Scientist: Which surface of the target, a translation initiation inhibitor from Pseudomonadota, does this minibinder cover?

Colleague: Mainly one face of a helix, with neighboring loops, the end of another helix and the C-terminal tail. The structures and binding effects here are all computed predictions, not laboratory measurements.

Scientist: Here is the target sequence: MSVEYLSPAGSFTPTGTWSLASRAGDYVFVAGMRGIDPETNALVEGDEDRIRQAFLNMQYIAASEGAGLNDAVRFTVYVTDMDRYRPIVNKVQAELWSGGPYPPRTILEVSALNQDDIFEVEGTFYAPR

And the starting binder, our current lead: MRYTVYLDEDFTTAEVYDKNKDETVTGEIKKIKKYNKEVAFVLVEFEDGKLEWYVADLKNLIR

The two are predicted to dock like this:
Amino acid sequence: MSVEYLSPAGSFTPTGTWSLASRAGDYVFVAGMRGIDPETNALVEGDEDRIRQAFLNMQYIAASEGAGLNDAVRFTVYVTDMDRYRPIVNKVQAELWSGGPYPPRTILEVSALNQDDIFEVEGTFYAPR
Amino acid sequence: MRYTVYLDEDFTTAEVYDKNKDETVTGEIKKIKKYNKEVAFVLVEFEDGKLEWYVADLKNLIR
């Protein structure tokens, strides 16, 4: 069995040394997603809209392999200001998971993200073929 | 994929087929956000008040 690197159609194009996701067996591992508009390749304006876009980017990649948000095994959230952004992350998660149940989550504060961004999320999905 | 979503032409109503339950449930589209020319995210509200986001193929229309 080998690791397969994924490049789902319609996703934005990675500009660096990474893949959007990988598959090993029944599991899909989605790279860190930021709130990039897939049509413009630019960051979405507004804190909440950008955070939502990042989650939606992760959802799109998981869906390309047949998984939905309820198939998330876990995800990790990176924010640049815990007090400011964690409440917004919680609001977006409540919206996307319809008030729960929620997958296991790690959330941590980091000193910087690329392009002075505010939020990044990575996740693992159960997506049997 | 557990869910297949069908949209009406004016994007006000969605039918959500759940493969695991072999059931279709209809809801009101509250928000739509195009991802690309073929795919959108839709927020659907059901009669019980639940709100859930789905990935929908824009070509999947309700008859």

The first trial changes the binder by Y35L+L51W+W53S. What do those residues touch?

Colleague: They sit in strands 3 and 5, but the starting design has no reliable placement on the target, so their partners are unknown. Predicted affinity is lower. The variant's placement is uncertain too, leaving no structural explanation.

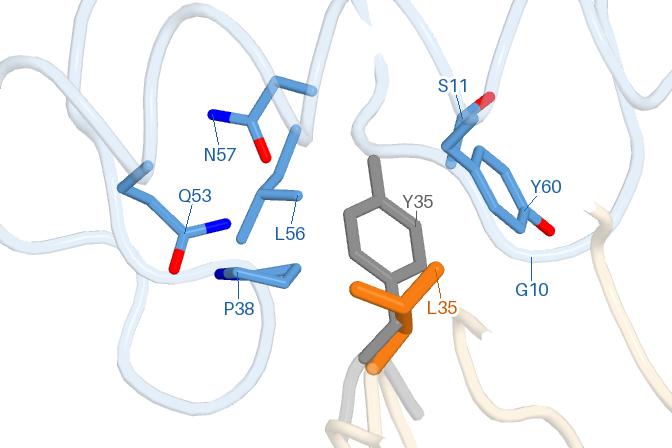
Y35L near the target's Pro38, Leu56 and Tyr60, with the old side chain gray, the new one orange and target residues blue. Throughout, dashed lines are the polar contacts of just the one model drawn; some don't hold up in repeat predictions, and the text doesn't count them.

Scientist: What about Y35I+W53M+V55Y, in the same two strands?

Colleague: Again the original contacts are unknown. The combination is expected to hurt. No dependable pose emerges, and the three changes can't be separated.

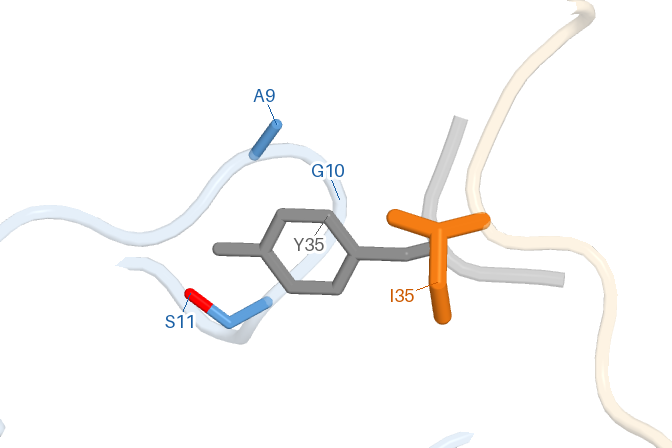
Y35I near the target's Ala9, Gly10 and Ser11, with the old binder laid onto the new pose.

Scientist: And W53Y alone, trading one aromatic for another?

Colleague: Predicted affinity is about the same. With both poses uncertain, I can't say what either ring touches.

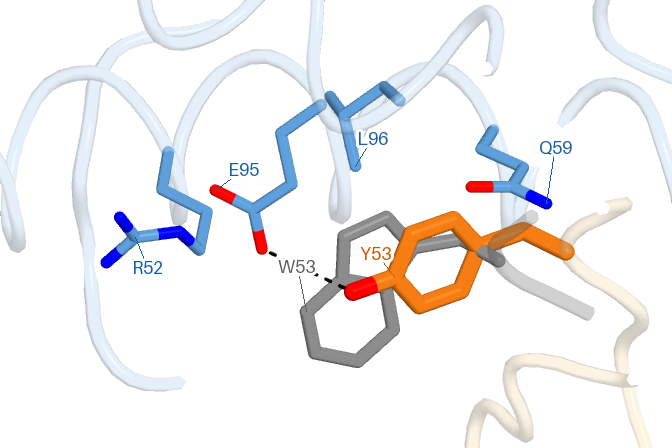
W53Y with the target's Arg52, Gln59, Glu95 and Leu96.

Scientist: What does Y35I do by itself?

Colleague: It replaces a ring with a branched aliphatic group, and the binder is predicted to bind more weakly. That suggests the tyrosine matters, though there is still no trustworthy pose to show why.

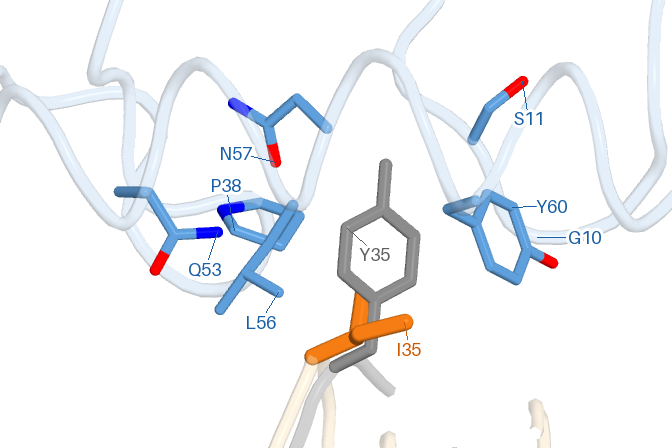
Y35I with the target's Pro38, Leu56, Asn57 and Tyr60.

Scientist: Next door in strand 3, how does N36R fare?

Colleague: Asn36 has no known partners either. With arginine, predicted affinity is far higher, and a credible pose appears. Arg36 hydrogen-bonds to the backbone of the target's Gly10 and lies against Gly10 and Glu39. Its length and positive charge probably suit these loops, which offer a backbone acceptor and an acidic side chain. This becomes the current lead.

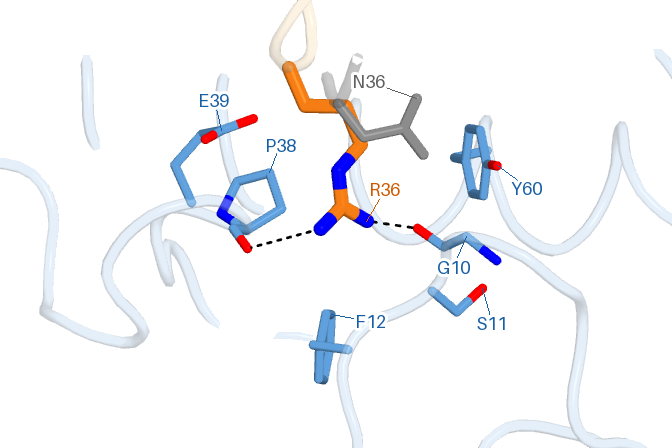
N36R with the target's Gly10, Pro38, Glu39 and Tyr60.

Scientist: On that design, what happens with M1F+T13I+N20K?

Colleague: The binder's N-terminal Met1 rests on the target's Ala63 and Ser64. Thr13, in strand 2, has no lasting contact, and the loop residue Asn20 grazes the target's Pro128 and Arg129. Together the changes are expected to help, and all three carry forward.

Phe1 keeps methionine's partners, adds Tyr60 and makes a backbone-to-backbone hydrogen bond with Ser64. Lys20 bonds to the backbone of Pro128, Ile13 has no regular partner, and the binder's Lys33 now meets the target's Arg52. The ring and the lysine are plausible contributors, but neither is isolated.

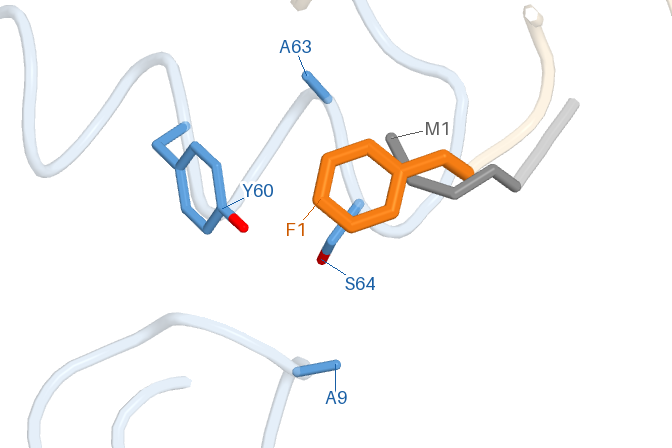
M1F with the target's Ala9, Tyr60, Ala63 and Ser64.

Scientist: How about K20W+R36A+F41M?

Colleague: Lys20 has its bond to Pro128. Arg36 touches Gly10 and Glu39, and in this lead hydrogen-bonds to both Gly10 and Tyr60. The binder's Phe41, in strand 4, covers the target's Leu56, Gln59 and Tyr60. The variant is predicted to bind far more weakly.

Trp20 leans on Pro128 and Arg129 without the bond, Ala36 retains only Glu39, and Met41 keeps phenylalanine's partners. Phe1 also loses its bond to Ser64. Given the effect of N36R, I suspect the missing arginine, although the other changes may share the cost.

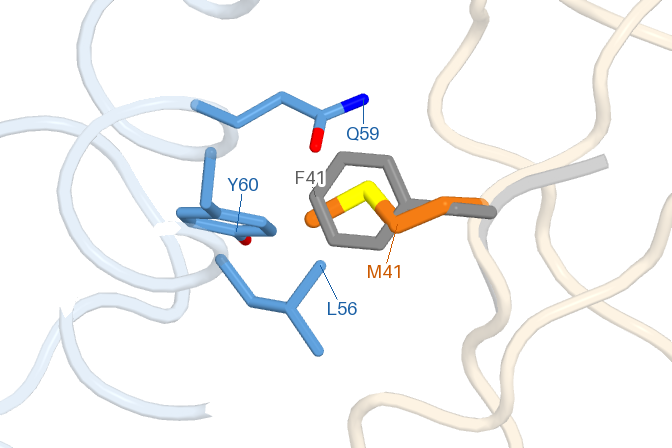
F41M with the target's Leu56, Gln59 and Tyr60.

Scientist: Now that there is a pose, what does Y35N replace?

Colleague: A ring that spans the target's Pro38, Leu56, Asn57 and Tyr60 and hydrogen-bonds to Asn57. Predicted affinity drops steeply. Asn35 bonds to the target's Gln53 but gives up all that packing. Arg36 gains Pro38 while losing its bond to Tyr60, and Lys33 loses its packing against the target's Arg52 and Glu95. A small polar group apparently can't replace the ring's broad surface.

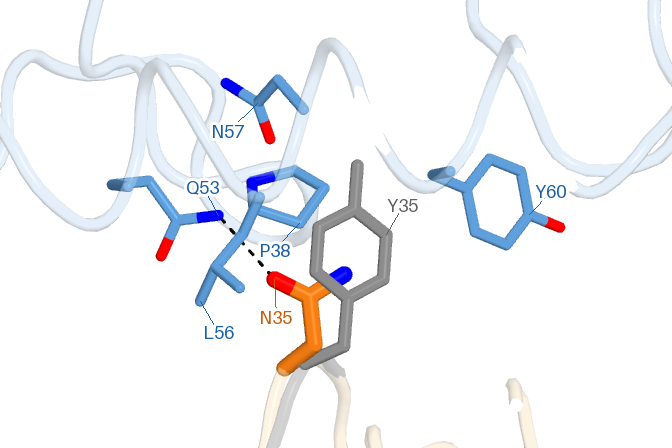
Y35N with the target's Pro38, Gln53, Leu56, Asn57 and Tyr60.

Scientist: F1Y adds just a hydroxyl. Does that matter?

Colleague: Phe1 lies across Tyr60, Ala63 and Ser64, with its backbone bond to Ser64. The change is expected to hurt. Tyr1 bonds to the backbone of the target's Ala9, but otherwise only touches Ser64. Satisfying the hydroxyl may draw the ring away from the helix.

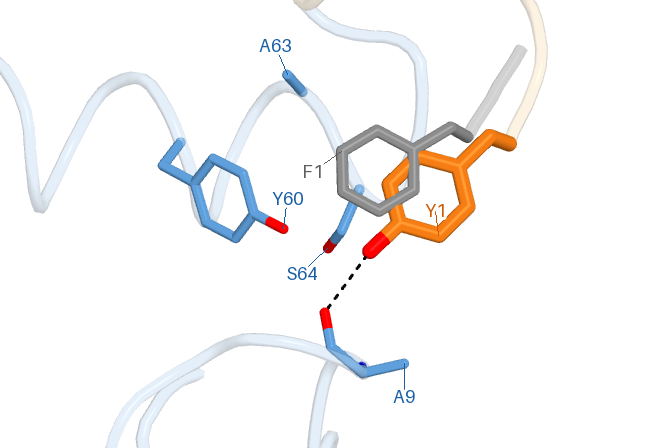
F1Y with the target's Ala9, Tyr60, Ala63 and Ser64.

Scientist: And removing a hydroxyl, with Y6F?

Colleague: The binder's Tyr6, in strand 1, has no persistent contact with the target. Predicted affinity is essentially unchanged. Phe6 has none either, which likely explains the indifference.

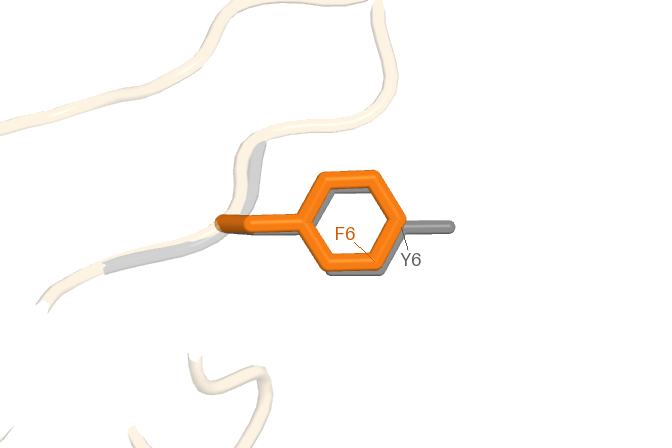
Y6F, with no target residue close enough to be drawn.

Scientist: What about K33N in strand 3?

Colleague: Lys33 touches the target's Glu95 and Arg52, forming a salt bridge with the first while sitting near the positive charge of the second. The variant is predicted to bind more tightly and becomes the current lead. Asn33 settles against Leu56 instead. Removing the repulsion and gaining that contact may outweigh the lost salt bridge.

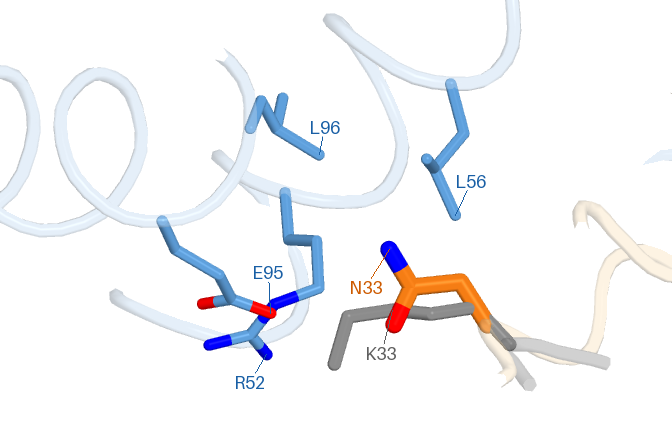
K33N with the target's Arg52, Leu56, Glu95 and Leu96.

Scientist: From there, what does W53R do?

Colleague: The binder's Trp53 hydrogen-bonds to the backbone of the target's Leu96. With arginine, predicted affinity is much lower. Arg53 touches Gln59 and Leu96 but lacks that bond, and Asn33 loses Leu56. A rigid ring bearing a donor may fit better than a flexible, charged chain. That agrees with the neutral result for tyrosine, although that pose is uncertain.

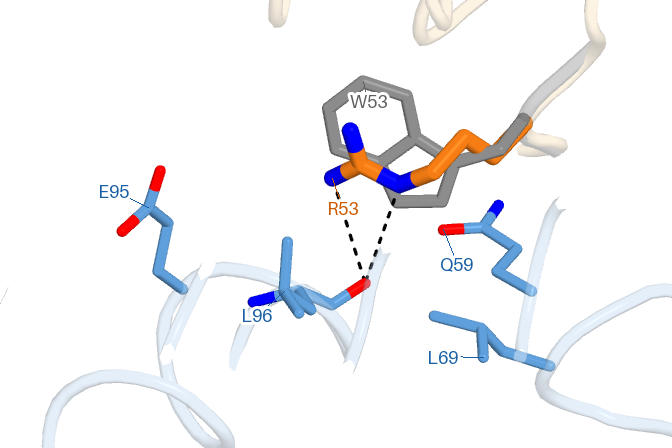
W53R with the target's Gln59, Leu69, Glu95 and Leu96.

Scientist: How does T4E+I32V+Y35F compare?

Colleague: The binder's Thr4 and Ile32, in strands 1 and 3, have no consistent target partners, while Tyr35 has its four and the bond to Asn57. The set is expected to make little difference, so the lead stays.

Glu4 and Val32 remain unengaged. Phe35 keeps all four partners without the hydrogen bond, and Arg36 loses Glu39. The ring seems to matter more than its hydroxyl, though the accompanying changes could mask a small effect.

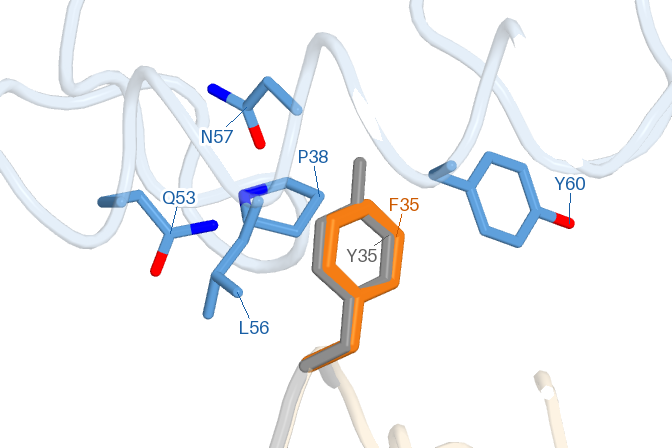
Y35F with the target's Pro38, Leu56, Asn57 and Tyr60.

Scientist: Then what about Y35L on its own?

Colleague: It replaces the same four-way contact and hydrogen bond with an aliphatic side chain. This binder is predicted to bind much more weakly. Leu35 reaches only Pro38 and Tyr60. Arg36 picks up Pro38 but loses Glu39 and its bond to Tyr60, and Phe41 comes off Leu56. Hydrophobicity alone seems insufficient, and the ring may also keep its neighbors positioned.

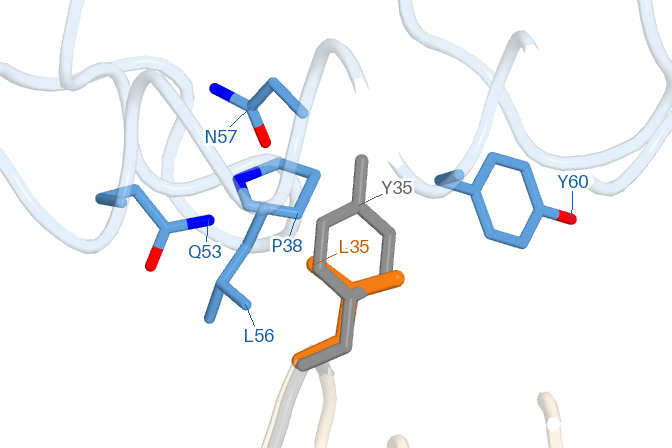
Y35L with the target's Pro38, Leu56, Asn57 and Tyr60.

Scientist: D8S removes a negative charge. What follows?

Colleague: The binder's Asp8 sits in a loop with no stable target contact. Predicted affinity hardly moves. Ser8 is equally detached, so that charge probably contributes little.

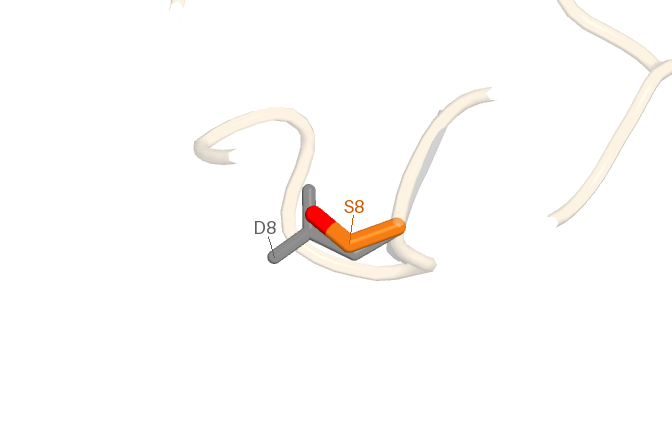
D8S, with no target residue near enough to be shown.

Scientist: And Y35M, with a longer, more flexible chain than leucine?

Colleague: Against tyrosine, with its four partners and bond to Asn57, methionine is expected to hurt, though less than leucine. Met35 retains Leu56, Asn57 and Tyr60 but misses Pro38 and the bond. It probably covers the helix without bridging to the loop as a ring does.

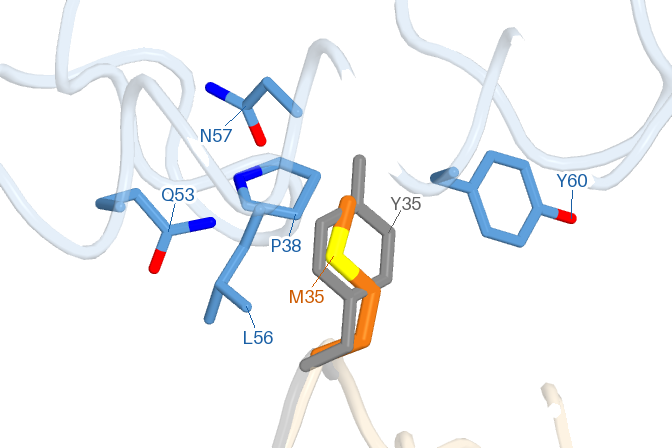
Y35M with the target's Pro38, Leu56, Asn57 and Tyr60.

Scientist: What happens with F1Q+E52D+V55Y?

Colleague: Phe1 covers Tyr60, Ala63 and Ser64 and bonds to Ser64. In strand 5, the binder's Glu52 brushes the target's Asn70, and Val55 rests on Tyr60. Predicted affinity falls sharply.

Gln1 only skims Ala63 and Ser64, Asp52 hydrogen-bonds to Asn70, and Tyr55 still meets Tyr60. Arg36 trades its bond to Tyr60 for packing and a backbone bond at Pro38, while Phe41 loses Leu56. Losing the N-terminal ring or crowding Tyr60 could be responsible, but these changes come together.

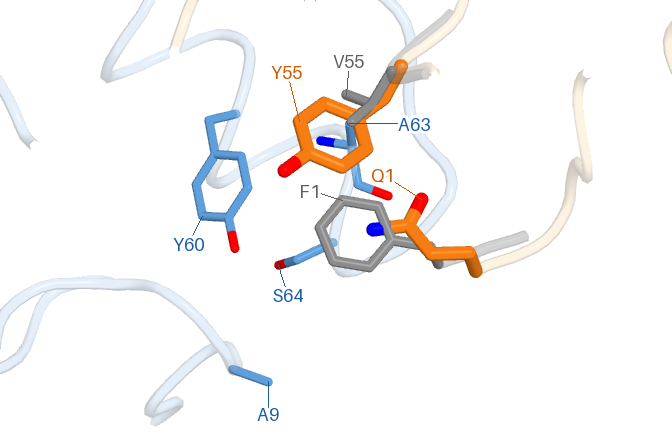
F1Q and V55Y with the target's Ala9, Tyr60, Ala63 and Ser64.

Scientist: So which design is best overall?

Colleague: The one carrying M1F+T13I+N20K+K33N+N36R. It is predicted to bind far more tightly than the start, with a confidently modelled interface.

Its sequence is: FRYTVYLDEDFTIAEVYDKKKDETVTGEIKKINKYRKEVAFVLVEFEDGKLEWYVADLKNLIR

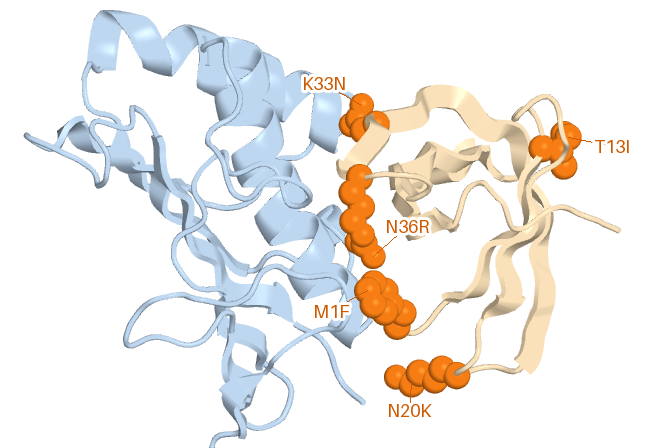
The whole final complex, with the target pale blue, the binder pale orange and side chains that differ from the start as orange spheres.

Scientist: What does this target want from a binder?

Colleague: The predictions favor nonpolar cover over the helix around the target's Leu56 and Tyr60, with hydrogen bonds at the edges. On the binder, that means an aromatic ring at 35 bridging to Pro38, phenylalanine at 1, and arginine at 36 reaching Gly10 and Tyr60. They also favor tryptophan at 53, bonded to Leu96, and neutral asparagine at 33 over a lysine close to Arg52.

Other binder contacts are not tested individually. Phe41 and Val55 add cover on the helix, Lys20 bonds to Pro128, Lys31 forms a salt bridge with Glu95, and the backbone of Lys37 bonds to Glu39.

The predictions argue against aliphatic or small polar residues at 35, tyrosine at 1 and arginine at 53. A new hydrogen bond that costs packing is a poor trade in these models, and changes away from the interface, as at 6 and 8, are expected to do little.